The starting design was a 122-residue nanobody with no confidently predicted position on its target, a plasmid stabilization protein from Flavobacteriaceae. All structures and binding outcomes here were computed, not measured.

Target sequence: MSLEVSWTTLAKLTYYEEIDFIDLKWNLQEIEKFVLLVEDFVQRMSTGIVVGKTYPNHNIKSIVISEQTTVFYREYPHKNEISLLLFWNNQKDSATLKRILKRL

Starting nanobody: EVKLVESGGGLVQPGGSLRLSCAASGFGFIIPLMAWYRQTPGKQRDLVADIGRSGYTNYGDSVKGRFTISRDNTKNTVYLQMNSLKPEDTAVYYCTAKYLLDSNPETINRSWGQGTQVTVSS

Backbone model:
Amino acid sequence: MSLEVSWTTLAKLTYYEEIDFIDLKWNLQEIEKFVLLVEDFVQRMSTGIVVGKTYPNHNIKSIVISEQTTVFYREYPHKNEISLLLFWNNQKDSATLKRILKRL
Amino acid sequence: EVKLVESGGGLVQPGGSLRLSCAASGFGFIIPLMAWYRQTPGKQRDLVADIGRSGYTNYGDSVKGRFTISRDNTKNTVYLQMNSLKPEDTAVYYCTAKYLLDSNPETINRSWGQGTQVTVSS
């Protein structure tokens, strides 16, 4: 039995922004490593193995997937679904994160 | 699927120039990497140059200072400006891309073009 993992538009945009950030700062090999890390993370989420921290507002959970990136997601247990909401760069301003999370 | 269409190859004299182009067709994807490789008969494909979406570039040692890779993200097209061409640059040049589909963003895919012949000969 697996959970269905979907991506919101914001999750895709912020994921692509992380790829561009890695491209600017690092190199192509690091982009490939990041994409594979996310692939592995999504597979583990679909099996139910992953347990994130509960965020108090909006039934949101988060999990740090690397030194640079935290993923925010929402669970829909009776639908066996998980929705990825945001890929967050941990070096960005926390006030901006709070504002984004309020809108989810 | 992302399909790559190359153009710009041909015959040129030593010291001459050529500009290769490679356009990615399709929709619903982004392309983190575009690159040019080249191959002579009986040898492995060698990296000529690669370029990320933000413009970060790498070059093979034998082409540094003579070749310039660039890309236009609005056209999903990569270019290779080849100057000061030498007979040893003679090869089939292949365009390649690693891309992510909006329908499955966590899976990296790769496409290769059919190749374009560059011949540098007097």
């Amino acid at each position: 039995m697996s959970l269905e993992v979907s991506w919101t538009t914001l999750a895709k945009l912020t994921y692509y922004e992380e790829i561009d950030f890695i491209d600017l700062k690092w190199n192509l090999q690091e982009i490939e490593k990041f994409v594979l890390l996310v692939e592995d993370f999504v597979q583990r989420m679909s099996t139910g193995i992953v347990v994130g921290k509960t965020y108090p507002n909006h039934n949101i959970k988060s999990i740090v997937i690397s030194e640079q990136t935290t993923v925010f997601y929402r669970e829909y247990p009776h639908k066996n679904e998980i929705s990825l909401l945001l890929f967050w760069n941990n070096q960005k301003d926390s006030a901006t994160l709070k504002r984004i999370l309020k809108r989810l | 699927e992302v399909k790559l269409v190359e153009s710009g190859g041909g015959l040129v004299q030593p010291g001459g120039s050529l500009r290769l182009s490679c356009a990615a067709s399709g929709f619903g994807f982004i392309i983190p990497l575009m690159a040019w490789y080249r191959q002579t008969p009986g040898k492995q494909r060698d990296l000529v140059a690669d370029i990320g979406r933000s413009g970060y570039t790498n070059y093979g040692d034998s082409v540094k200072g003579r070749f310039t890779i660039s890309r236009d993200n609005t056209k999903n097209t990569v270019y290779l400006q080849m100057n000061s061409l030498k007979p040893e640059d003679t090869a089939v040049y292949y365009c390649t891309a690693k891309y992510l589909l909006d329908s499955n963003p966590e899976t990296i895919n790769r496409s290769w073009g059919q190749g374009t012949q560059v011949t540098v000969s007097s």

Numbering runs sequentially along each chain rather than by an antibody scheme, and every change belongs to the binder.

## Mutant 1: P105L/I108M

Two CDR3 residues, neither with assignable contacts, became leucine and methionine. Given P105L/I108M, predicted binding stayed about level. The pose remained uncertain, and the start stayed the running best.

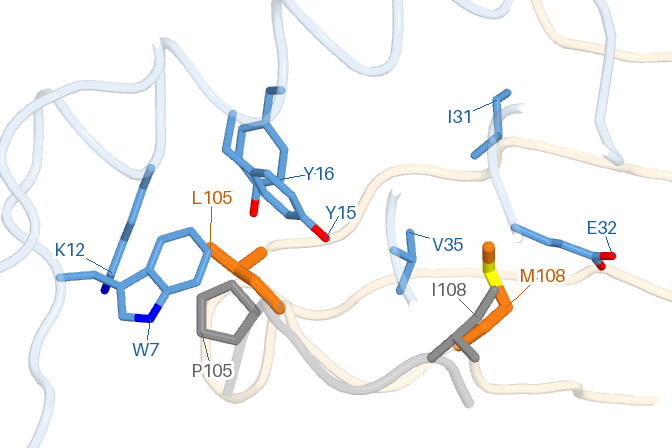
P105L/I108M near target W7, Y15 and V35, with old side chains gray, new ones orange and target residues blue. Dashes in these pictures mark polar contacts in a single prediction; a bond that most other predictions lack is treated as absent in the text.

## Mutant 2: P105I/I108R

The same two positions took a branched isoleucine and a positive arginine. The P105I/I108R variant was predicted to bind worse. Neither design had a reliable pose, so contacts could not explain why.

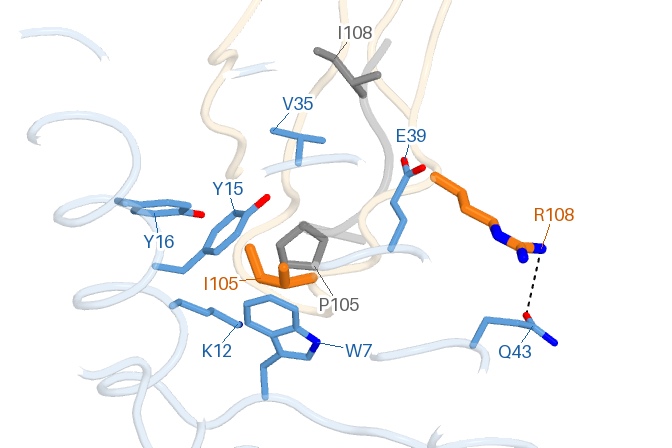
P105I/I108R near target W7, Y15 and E39.

## Mutant 3: I30Y

In CDR1, an isoleucine with no established partners became tyrosine. Compared with the running best, I30Y produced tighter predicted binding.

A confident pose emerged, with Y30 lying against target Y16 and I19 and hydrogen bonding to target D20. Tyrosine probably suited this helical patch because its ring could cover nonpolar surface while its hydroxyl reached an acid, as isoleucine could not. I30Y was carried forward.

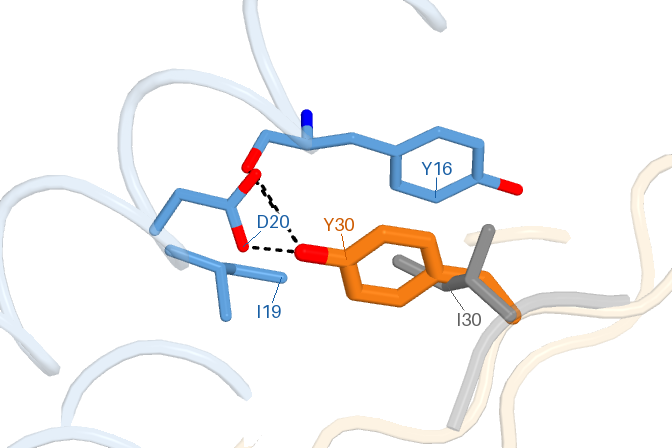
I30Y with target Y16, I19 and D20.

## Mutant 4: P105R

Arginine replaced P105, which rested against target W7, K12 and Y15 and hydrogen bonded through its backbone to Y15. Of the two designs, the running best was the better predicted binder by far. The mutant had no dependable pose. A flexible, charged chain probably substituted poorly for a compact ring that stiffened CDR3 and fitted against aromatics.

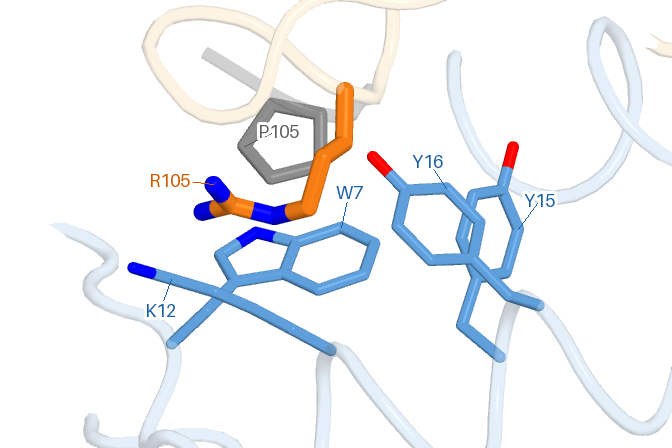
P105R with target W7, K12, Y15 and Y16.

## Mutant 5: R53Y/E106R

In CDR2, R53 made a salt bridge to target D20 and a backbone hydrogen bond to target D23. In CDR3, E106 hydrogen bonded to target W7 and lay against target E39 and V42. Given R53Y/E106R, predicted binding dropped sharply, and the placement became uncertain. Losing the salt bridge may have contributed, but neither change was tested alone.

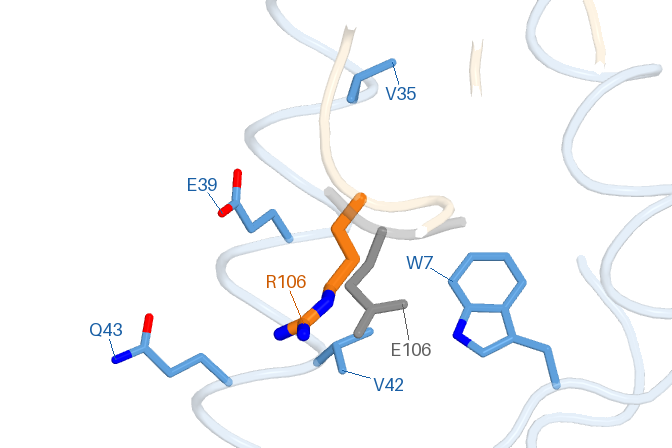
E106R with target W7, E39 and V42.

## Mutant 6: G52I/P105I

Isoleucine replaced both CDR2's G52, which grazed target D23 and L28, and P105, beside target W7, K12 and Y15. The variant was expected to bind far worse and could not be placed reliably. Removing the proline was a plausible cause, though its effect could not be separated from that of G52I.

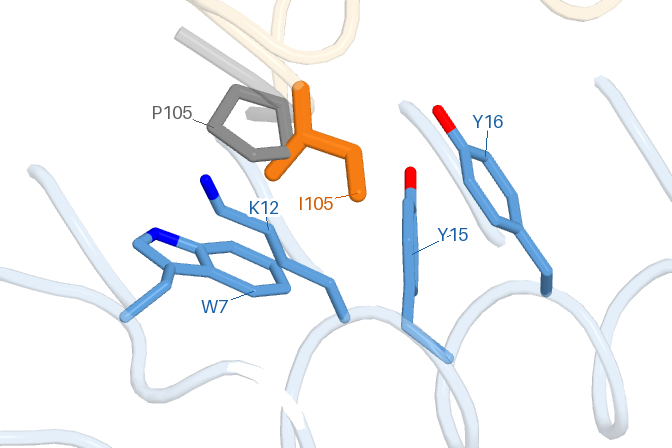
P105I with target W7, K12, Y15 and Y16.

## Mutant 7: D50F/E106N

Two binder acids were replaced: CDR2's D50, which brushed target L28, and E106, which met target W7, E39 and V42. Against the running best, D50F/E106N produced much looser modelled binding. No trustworthy pose remained, and this pair alone could not show which change mattered.

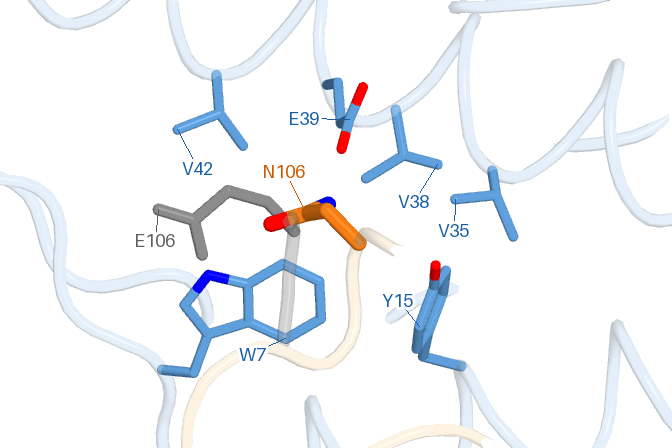
E106N with target W7, E39 and V42.

## Mutant 8: D50F

Phenylalanine again replaced D50 at the edge of target L28, this time alone. Between the running best and D50F, the prediction strongly favored the running best. The pose was again unresolved, so D50F was sufficient to account for the previous result. So slight a contact did not explain the loss; the bulky ring may have disturbed the binder's own loops.

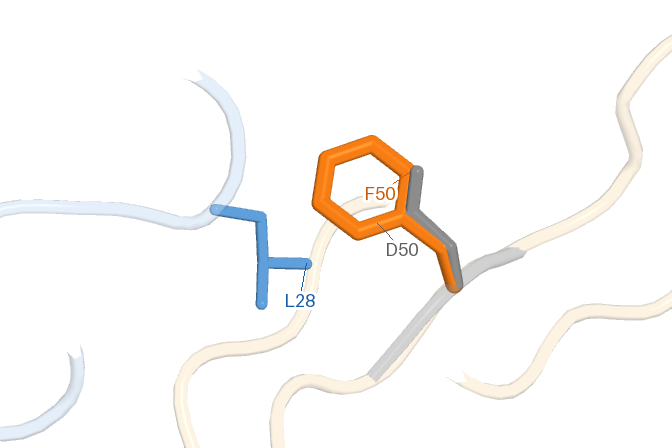
D50F laid onto the earlier design's pose, beside target L28.

## Mutant 9: L100T

L100 in CDR3 nestled among target Y15, Y16 and V35. Given L100T, computed binding fell steeply, leaving no clear pose. Threonine, shorter and more polar, probably could not fill this hydrophobic patch as leucine had.

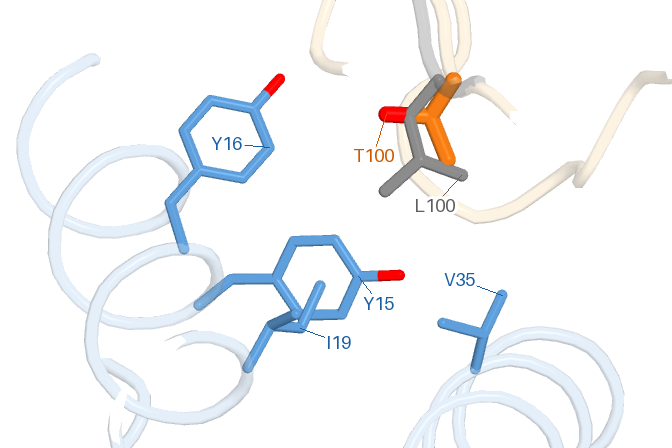
L100T with target Y15, Y16, I19 and V35.

## Mutant 10: T107N

Asparagine replaced T107, a CDR3 residue that only skimmed target E39. The T107N variant was predicted to bind far worse, with its position in doubt. The contacts offered little explanation, although threonine's branched side chain may have helped shape the loop.

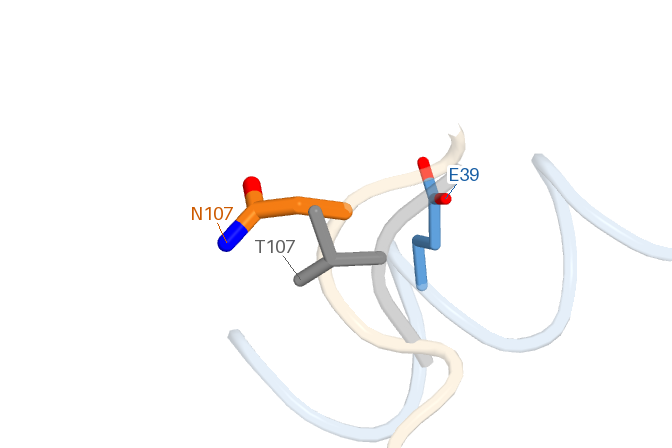
T107N beside target E39.

## Mutant 11: S54F/P105Y

S54 in CDR2 lay against target D23 and L24, with side-chain and backbone hydrogen bonds to D23, while P105 met target W7, K12 and Y15. Relative to the running best, S54F/P105Y produced far looser predicted binding and no settled pose. Either aromatic ring could have crowded a close fit, and phenylalanine also lacked serine's hydroxyl.

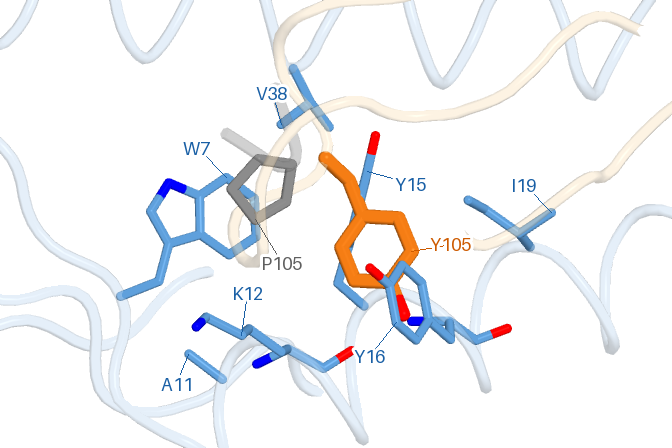
P105Y laid onto the earlier design's pose, near target W7, K12 and Y15.

## Mutant 12: K98H

Histidine replaced CDR3's K98, which formed a salt bridge with target E32. Of the two designs, the running best was computed to bind much better. The mutant's placement was unreliable. Being shorter and mostly uncharged at neutral pH, histidine probably could not sustain the bridge.

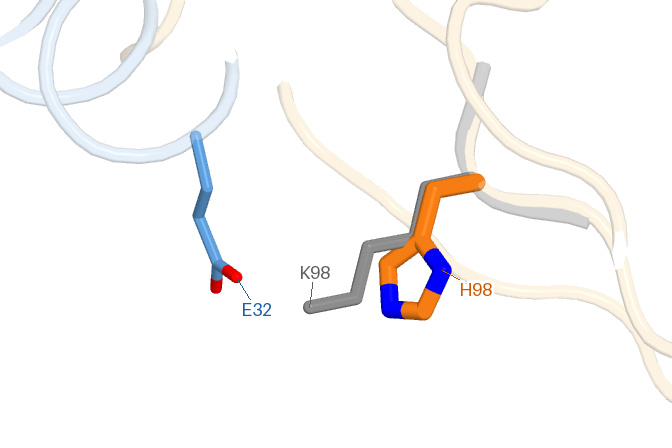
K98H laid onto the earlier design's pose, beside target E32.

## Mutant 13: G52K/S54D

G52 lightly touched target D23 and L28, while S54 hydrogen bonded to that aspartate and contacted target L24. Given G52K/S54D, predicted binding dropped, and no new contacts could be assigned. An acid at position 54 may have repelled target D23, but the lysine's own effect remained unknown.

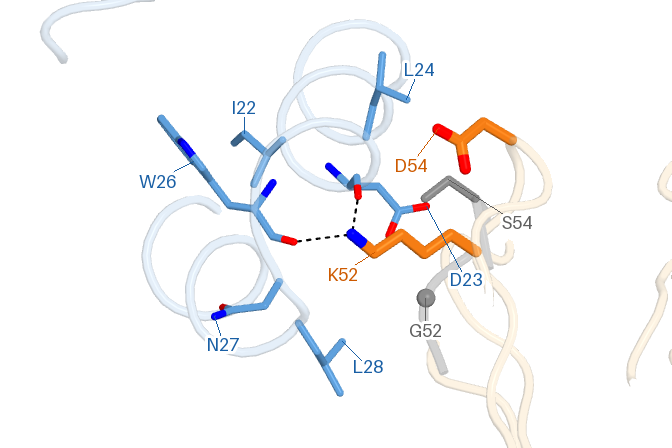
G52K/S54D with target D23, L24, W26 and L28.

## Mutant 14: G52I/S54L

The same two CDR2 residues beside target D23 took hydrophobic side chains. The G52I/S54L variant was expected to bind much worse and lacked a convincing pose. Neither side chain could hydrogen bond, which may have left the target's aspartate short of polar partners.

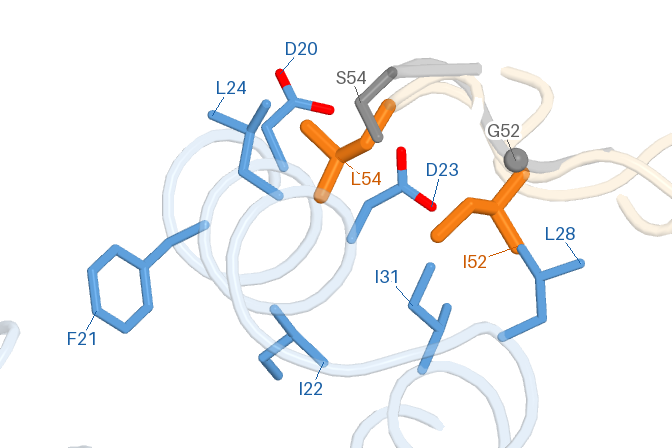
G52I/S54L laid onto the earlier design's pose, near target D23, L24 and L28.

## Mutant 15: E106T

Threonine replaced E106, which hydrogen bonded to target W7 and leaned on target E39 and V42. Compared with the running best, still the I30Y design, E106T produced far tighter predicted binding.

T106 sat against target W7, V38 and E39. The hydrogen bond to W7 disappeared, as did the packing of binder P105 against target K12. Removing a negative charge beside target E39, while offering target V38 a methyl group, probably outweighed those losses. E106T was carried forward.

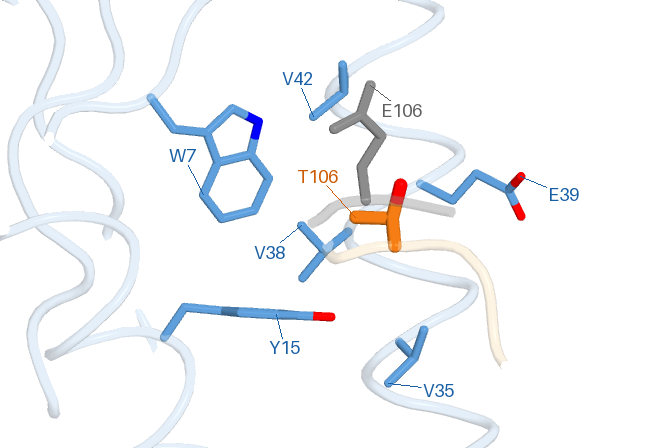
E106T with target W7, V38, E39 and V42.

## Mutant 16: P32L/G52R

P32 in CDR1 rested on target I31, and G52 now only grazed target D23. Of the running best and the P32L/G52R variant, the better predicted binder was the variant, by a wide margin.

L32 kept the contact with target I31. R52 formed a salt bridge with target D23, hydrogen bonded to the backbones of target D23 and W26, and lay along target N27 and L28. Binder Y30 lost its packing against target I19, and binder R53 its backbone hydrogen bond to target D23.

Arginine's reach and multiple hydrogen bond donors probably suited this acidic helix end, though the gain could not be assigned to either change alone. Both were kept.

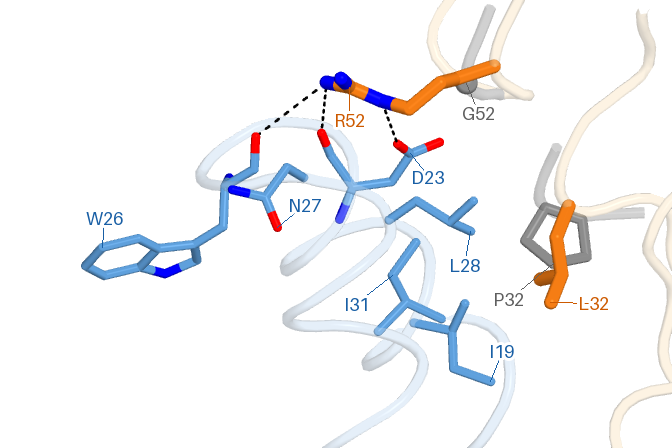
P32L/G52R with target D23, W26, N27, L28 and I31.

## What the predictions favor

The best design overall carried I30Y/P32L/G52R/E106T. It had a confident interface and was predicted to bind far better than the start.

Final nanobody: EVKLVESGGGLVQPGGSLRLSCAASGFGFYILLMAWYRQTPGKQRDLVADIRRSGYTNYGDSVKGRFTISRDNTKNTVYLQMNSLKPEDTAVYYCTAKYLLDSNPTTINRSWGQGTQVTVSS

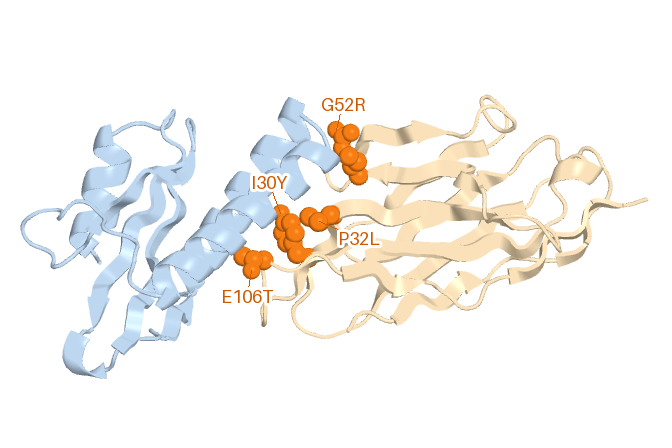
The final complex, with the target pale blue, the binder pale orange and side chains that differ from the start as orange spheres.

The predictions favored a binder that met this largely helical site's acids with positive charges and hydrogen bond donors. Binder Y30 and R53 served target D20, binder R52 and S54 served target D23, and binder K98 paired with target E32. Evidence for positions 32, 52, 53 and 54 came only from paired changes and modelled contacts.

Nonpolar patches favored well-fitted side chains: the Y30 ring on target Y16, leucine at 100 on target Y16 and V35, proline at 105 on target W7 and Y15, and a small, neutral threonine at 106 by target W7 and V38. Binder L32, L33 and I108 added packing against target I31, L28 and V35, respectively.

The predictions argued against glutamate at 106, histidine at 98, threonine at 100 and arginine at 105, and less certainly against bulky or acidic residues at 54 and isoleucine at 52. They also favored keeping binder D50 and T107, where the tested changes were costly even though these residues hardly touched the target.